Shaping a nanobody against a CheY-like protein

The target is a CheY-like chemotaxis protein from Parvularcula, or possibly one domain of it. The site is a largely helical surface where leucines and alanines lie among acidic side chains and a histidine.

Target sequence: MQALRVTEDASDGAPPLELEGARILLAEDEFLIALGLQMEFEERGALVTVVDSVAAGLELLHQGFDAAVLDVRLADGDVYPLADALRAAGIGFVFHSGHADAGELRERYPGADALSKPVWPTALLKAVVAIGAG

Starting nanobody: QVQLQESGGGLVQPGGSLRLSCAASGSLSTNNLMGWYRQTPGNQRELVATIINEDTLFYADSLKGRFTISRENAENTVYLQMNSLKPEDTAIYYCKYEAFPESRFGEEYWGQGTQVTVSS

Folding the sequences together gives this model.
């Protein structure tokens, strides 16, 4: 005889998620894109704050963020004032941009990755994780 | 700690101009951002303009180029030049100083506010 035993293990030994506890500012004014990215990051343990404008991002900066994901164009203009404020705050960021911005972004923000739309969420996730790793 | 001293508000006729100033003093941070917000009764404060330096500034769209923010970094003083004032610009204007003395951790400081009243 072999009796099957159902054991319940109350402890959770699972390793932390890739973005566990990371505070992410997501600046994106296209609703479905923002929702999709938010869901992907939250599934990996992130605490995501979504803004659709430069003004909204600037108003929330004091809350503190570990990283940001920035569309180049937002509802109230180009993202550059927000990107510059994030840099002044020592918060790393990656651009999630349309097709033709890469040259200007590279010159203005040489330390920041720029991923062209459409991009797989896993590629953007990897770039964000690399910001936290330093 | 940061202290903010605002001045320049007052009563003005439509079409007039005012220049607000805000001097920051105390334990200032090299990594900081200054700006102006305004608030009418019953509403949340709204962004008017922010500045780090002459190349890094932002204006809310509602201003339509009538306001200019500037900053004298040596004196840690920010100015808001307001031209072609309208009754809709009547509000309390607040100076904001946001410091990042340690990376990723912001400290925000607000002035007492200065009243701007544009007579109808």
């Amino acid at each position: 005889m072999q009796a099957l035993r159902v054991t319940e293990d109350a402890s959770d030994g699972a390793p932390p998620l890739e973005l566990e506890g990371a505070r992410i500012l997501l600046a994106e004014d296209e609703f479905l894109i923002a929702l999709g990215l938010q869901m992907e990051f939250e599934e990996r343990g992130a605490l995501v704050t979504v803004v659709d404008s430069v003004a909204a991002g600037l108003e929330l900066l004091h809350q503190g963020f570990d990283a940001a994901v920035l569309d180049v164009r937002l509802a109230d203009g180009d993202v550059y004032p927000l990107a510059d404020a994030l840099r002044a705050a020592g918060i790393g960021f990656v651009f999630h941009s349309g097709h033709a911005d890469a040259g200007e972004l590279r010159e203005r923000y040489p330390g920041a990755d720029a991923l062209s739309k459409p991009v797989w969420p896993t590629a953007l996730l990897k770039a964000v994780v690399a910001i936290g790793a330093g | 700690q940061v202290q903010l001293q605002e001045s320049g508000g007052g009563l003005v006729q439509p079409g007039g101009s005012l220049r607000l100033s805000c001097a920051a003093s105390g334990s200032l941070s090299t990594n900081n951002l200054m700006g102006w917000y305004r608030q009418t009764p019953g509403n949340q404060r709204e962004l008017v303009a922010t500045i780090i330096n002459e190349d890094t500034l932002f204006y809310a769209d509602s201003l339509k180029g009538r306001f200019t923010i500037s900053r004298e970094n040596a004196e840690n003083t920010v100015y808001l030049q307001m031209n072609s004032l309208k009754p809709e610009d009547t509000a309390i204007y607040y100076c904001k100083y946001e410091a990042f003395p340690e990376s990723r951790f912001g400290e925000e400081y607000w002035g007492q506010g200065t009243q701007v009243t544009v007579s109808s």

All structures and binding effects described here are computed, and none is measured. Residues are numbered sequentially along each chain, without an antibody numbering scheme, and edits always refer to the binder. At the start, the binder's framework meets target A55 and E59, its CDR2 lies over target L58, P81 and their neighbours, and its CDR3 reaches target H62 and A89.

The first mutant is F100Y+G106D, in CDR3. F100 rests against target L61 and A89, while G106 grazes target H62. This binder is predicted to engage the target less tightly than the starting design. It has no reliable pose. A hydroxyl may suit the nonpolar patch poorly, or aspartate may restrict the loop, but the effects cannot be separated.

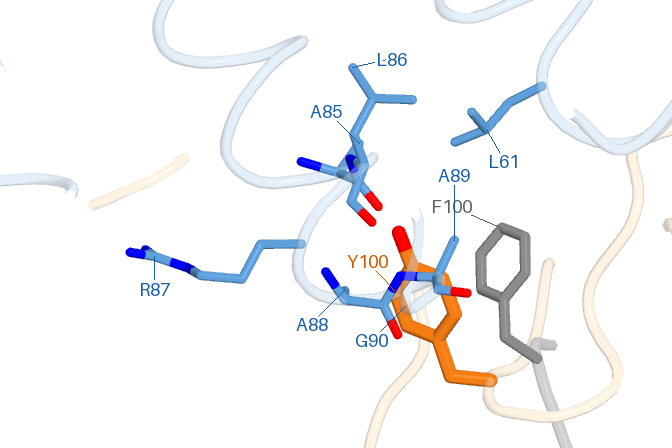
F100Y overlaid on the earlier pose near target L61 and A89, with the old side chain gray, the new one orange and target residues blue. Dashes in these pictures mark polar contacts in a single prediction; the text goes by what most predictions agree on, which may be fewer bonds.

E102R reverses the charge of a CDR3 residue that makes no steady contact with the target. According to the prediction, it makes the binder worse at holding on. The mutant cannot be placed with confidence, and the contacts offer no explanation.

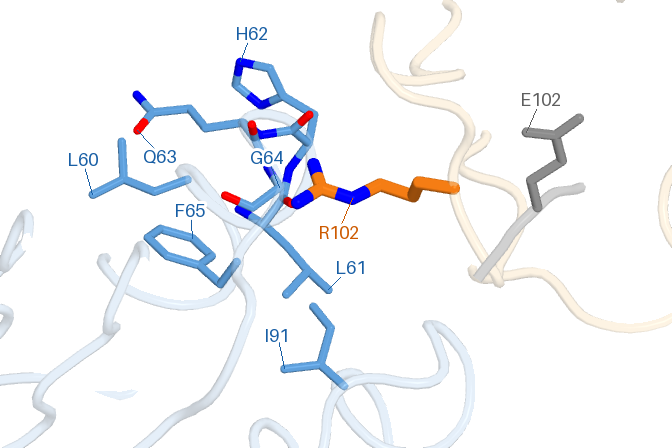
E102R overlaid on the earlier pose near target L60 to F65 and I91.

F58H+E108T alters two contact residues. F58 in CDR2 covers target V54, A55, L58, D76 and P81, and E108 in CDR3 hydrogen-bonds to target H62. The computed outcome is a steep decline. No dependable pose emerges. Histidine is probably a poorer cover for the hydrophobic patch, and threonine may be too short to reach target H62.

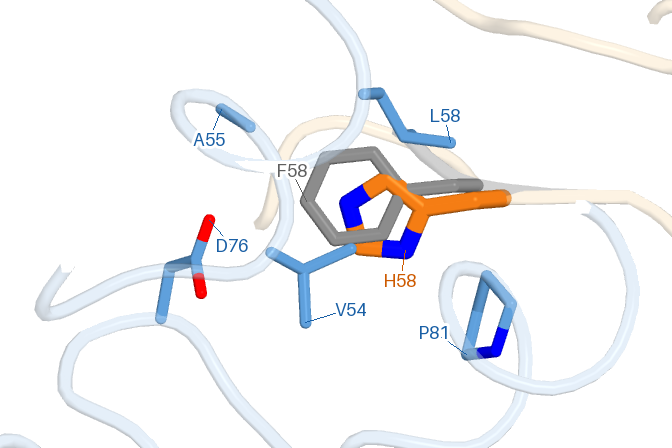
F58H beside target V54, A55, L58, D76 and P81.

F105P replaces a CDR3 phenylalanine that has no lasting contact with the target. With this edit, predicted binding weakens greatly. The pose is uncertain. Proline restricts the backbone, so it may disturb the loop in this design.

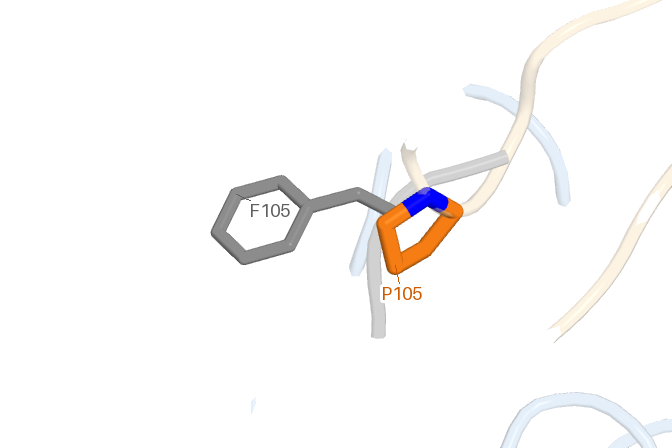
F105P overlaid on the earlier pose, with no target residue close enough to draw.

In L33Q+S103L, the CDR1 leucine skims target A85 and the CDR3 serine hydrogen-bonds to the backbone of target G90. One would expect this mutant to bind far more weakly than the starting design. Its placement is unresolved. Leucine cannot keep the serine's bond and glutamine adds polarity beside a nonpolar surface, so either edit could contribute.

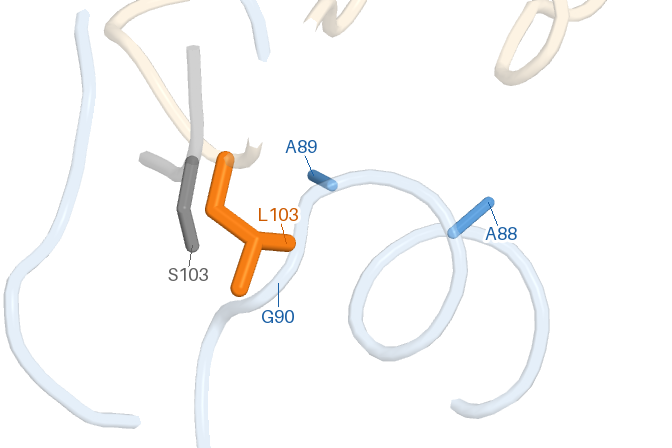
S103L overlaid on the earlier pose near target A88, A89 and G90.

F58Y+F100L changes the phenylalanine over target V54, A55, L58, D76 and P81 and the one against target L61 and A89. The binder bearing both edits is predicted to engage the target more tightly, and it becomes the best design so far. Y58 keeps the nonpolar contacts and hydrogen-bonds to target D76, while L100 still meets target L61 and A89.

The pose also shifts. Binder N31 and K96 gain hydrogen bonds to the backbones of target A88 and E59, respectively, binder I52 reaches target A88, and binder R104 leaves target I91. Tyrosine plausibly suits a hydrophobic patch with an acidic rim, although the gain belongs to the pair of edits.

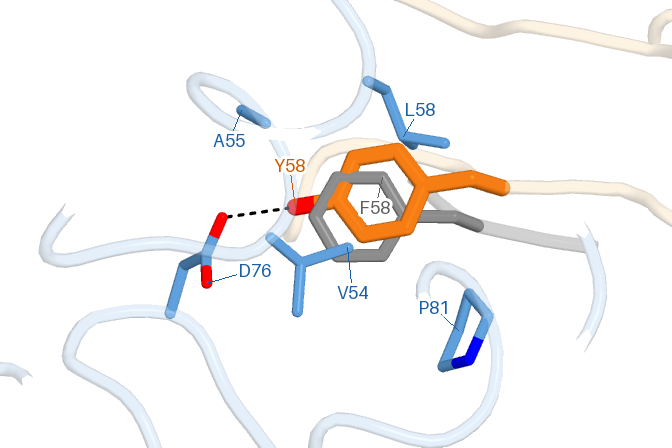
F58Y beside target V54, A55, L58, D76 and P81.

P101R, made on this new design, replaces a CDR3 proline that brushes target A89. According to the prediction, the binder becomes much worse at holding the target. No trustworthy pose results. The proline may help shape this version of the loop, since its direct contact is so slight.

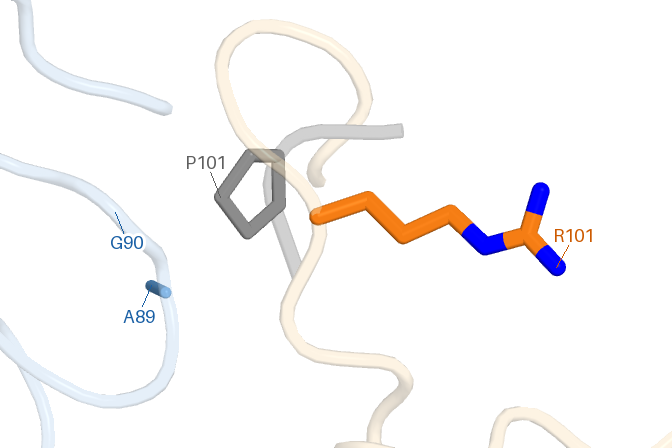
P101R near target A89 and G90.

T50I+L100V changes a CDR2 threonine at the edge of target L58 and the leucine against target L61 and A89. The modelled outcome is a large decline. The mutant has no well-defined position on the target. Valine may fall short of the surface that leucine reaches, or isoleucine may crowd the interface.

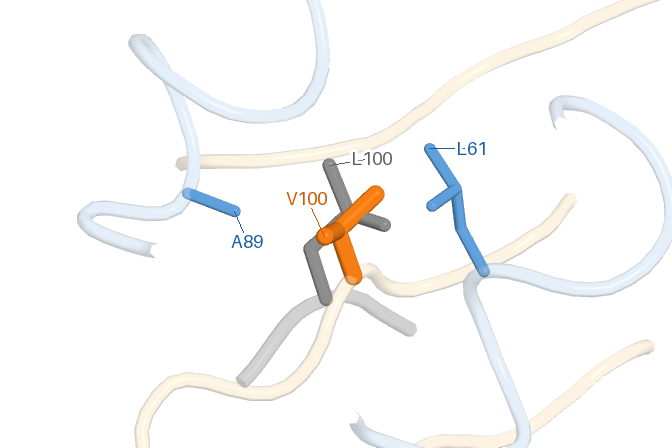
L100V beside target L61 and A89.

In I52E+P101F, the CDR2 isoleucine lies on target A85 and A88, and the proline only just meets target A89. With these edits, predicted binding weakens sharply. The pose is again in doubt. Glutamate would put a charge against alanines and near target D84, while losing the proline may reshape CDR3.

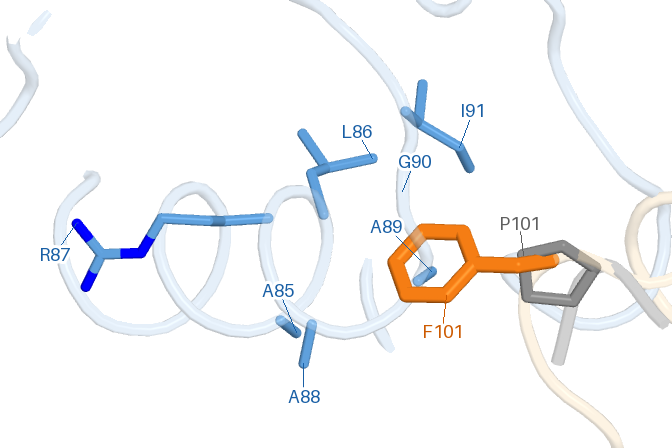
P101F overlaid on the earlier pose near target A85 to I91.

F105P is now made on the F58Y+F100L design, where F105 lightly touches target H62 and Q63. One would expect this mutant to bind more tightly than the best design so far, and the edit is carried forward. P105 keeps those light contacts and adds others with target R23 and G64. The same edit was strongly unfavorable in the starting design, so the shifted pose may have put the loop where a rigid residue fits.

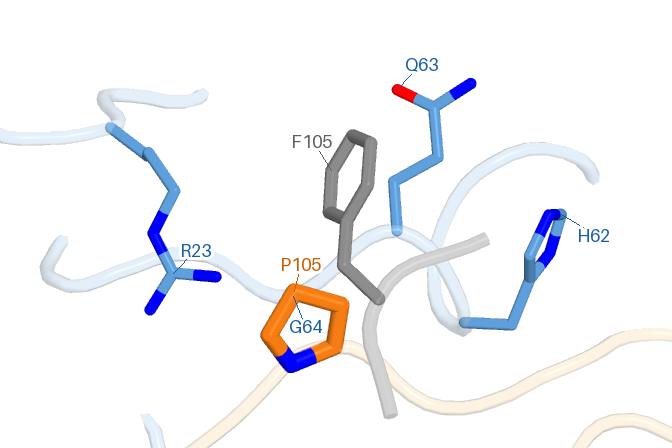
F105P near target R23, H62, Q63 and G64.

T56E+K96L replaces the CDR2 threonine that sits against target D84 and A85 and the CDR3 lysine bonded to the backbone of target E59. This binder is predicted to engage the target far less tightly than the best design so far. No credible pose is found. Glutamate may be repelled by target D84, and leucine cannot supply the lysine's hydrogen bond.

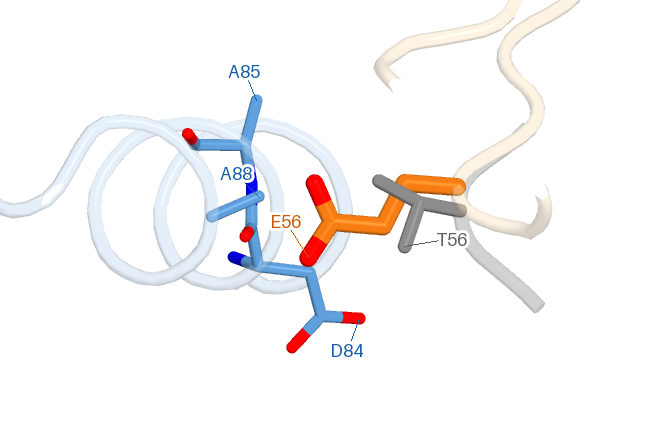
T56E overlaid on the earlier pose near target D84, A85 and A88.

E102R+S103G changes adjacent CDR3 residues, the glutamate skimming target A89 and G90 and the serine skimming target R23. According to the prediction, the pair makes the binder better at holding the target, and both edits are kept. The new residues make the same faint contacts, and binder Y58 loses its contact with target A55, so the contacts do not explain the gain. Glycine may ease the turn, or arginine may complement the acidic target, although E102R alone was unfavorable in the starting design.

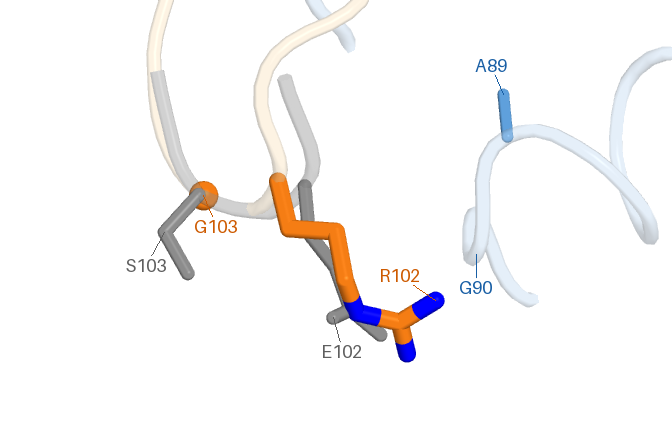
E102R+S103G near target A89 and G90.

E108D shortens the glutamate that leans on target H62. The computed outcome for binding is a severe decline. The mutant cannot be positioned reliably. Since the charge is unchanged, side-chain reach or loop geometry may matter in this setting.

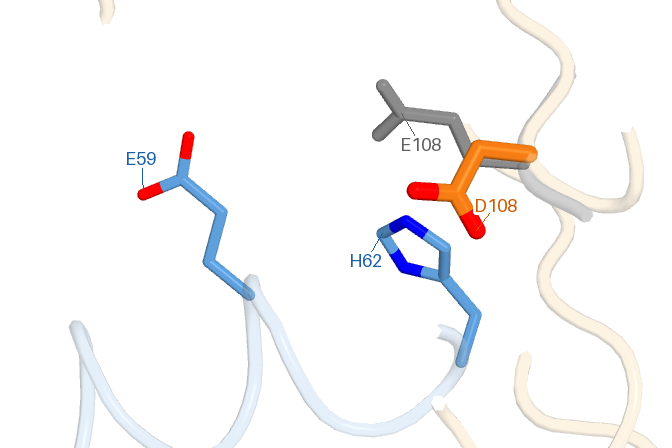
E108D overlaid on the earlier pose near target E59 and H62.

T56S+E108D trims both the threonine against target D84 and A85 and the glutamate against target H62. With these edits, predicted binding weakens greatly. The pose remains unsettled. E108D alone already gives a large loss, so little can be inferred about serine.

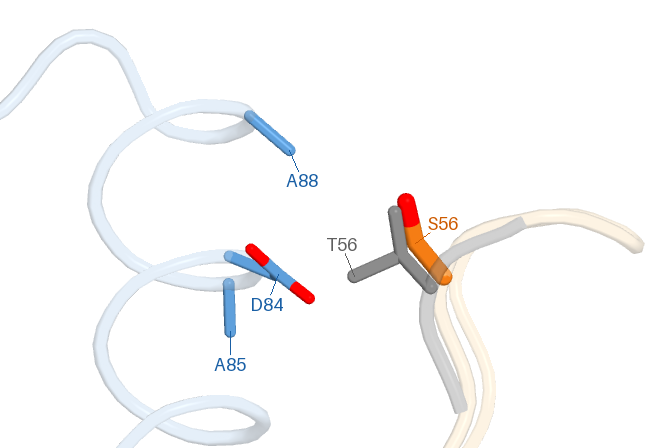
T56S overlaid on the earlier pose near target D84, A85 and A88.

P101R+E108D combines a change at the proline, which now has no steady target contact, with the shortening of the glutamate on target H62. One would expect this mutant to bind about as tightly as the best design so far, which stays in place. D108 keeps contact with target H62, and R101 grazes target G64, F65 and I91. Binder R102 gains a hydrogen bond to the backbone of target D66 and a contact with target I91, binder E98 meets target E59, and binder L100 leaves target H62. Each edit alone was strongly unfavorable, P101R in an earlier design, so a rearranged loop may compensate here. Neither P101 nor E108 appears indispensable.

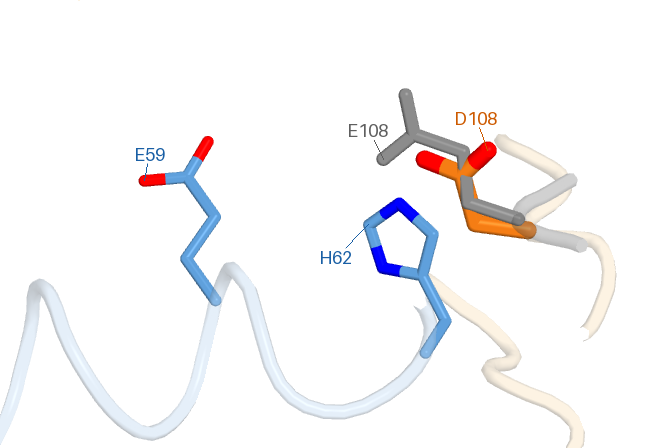
E108D beside target E59 and H62.

The best design overall carries F58Y+F100L+E102R+S103G+F105P. It is predicted to bind far better than the starting nanobody, with moderate confidence in the modelled interface.

Final sequence: QVQLQESGGGLVQPGGSLRLSCAASGSLSTNNLMGWYRQTPGNQRELVATIINEDTLYYADSLKGRFTISRENAENTVYLQMNSLKPEDTAIYYCKYEALPRGRPGEEYWGQGTQVTVSS

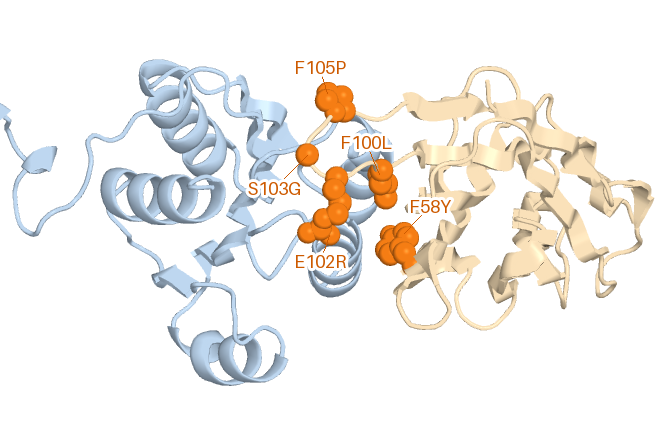
The final complex, with the target pale blue, the binder pale orange and side chains that differ from the start as orange spheres.

The predictions favor nonpolar cover for the target's helices, with hydrogen bonds around it. At binder position 58, they favor an aromatic ring over target V54, L58 and P81, with a hydroxyl for target D76. Binder L33 and L47 add contacts with target L58, I52 covers target A85 and A88, and L100 lies against target L61 and H62. Binder Y37 meets target E59, and the small, uncharged T56 sits beside target D84.

Target H62 is the main polar anchor in the model, hydrogen-bonded by binder E98 and the backbone of G106 and flanked by E108. Binder N31 and K96 add bonds to the target backbone. In this pose, the favored CDR3 has arginine at 102, glycine at 103 and proline at 105, the last against target R23.

The predictions discourage acidic residues at binder positions 52 and 56, histidine at 58, tyrosine or valine at 100, and loss of K96, although each was tested only alongside another edit. They also discourage shortening E108 on its own. Preferences within CDR3 depend on the rest of the design, so an edit there is worth reassessing whenever the pose or its neighbours change.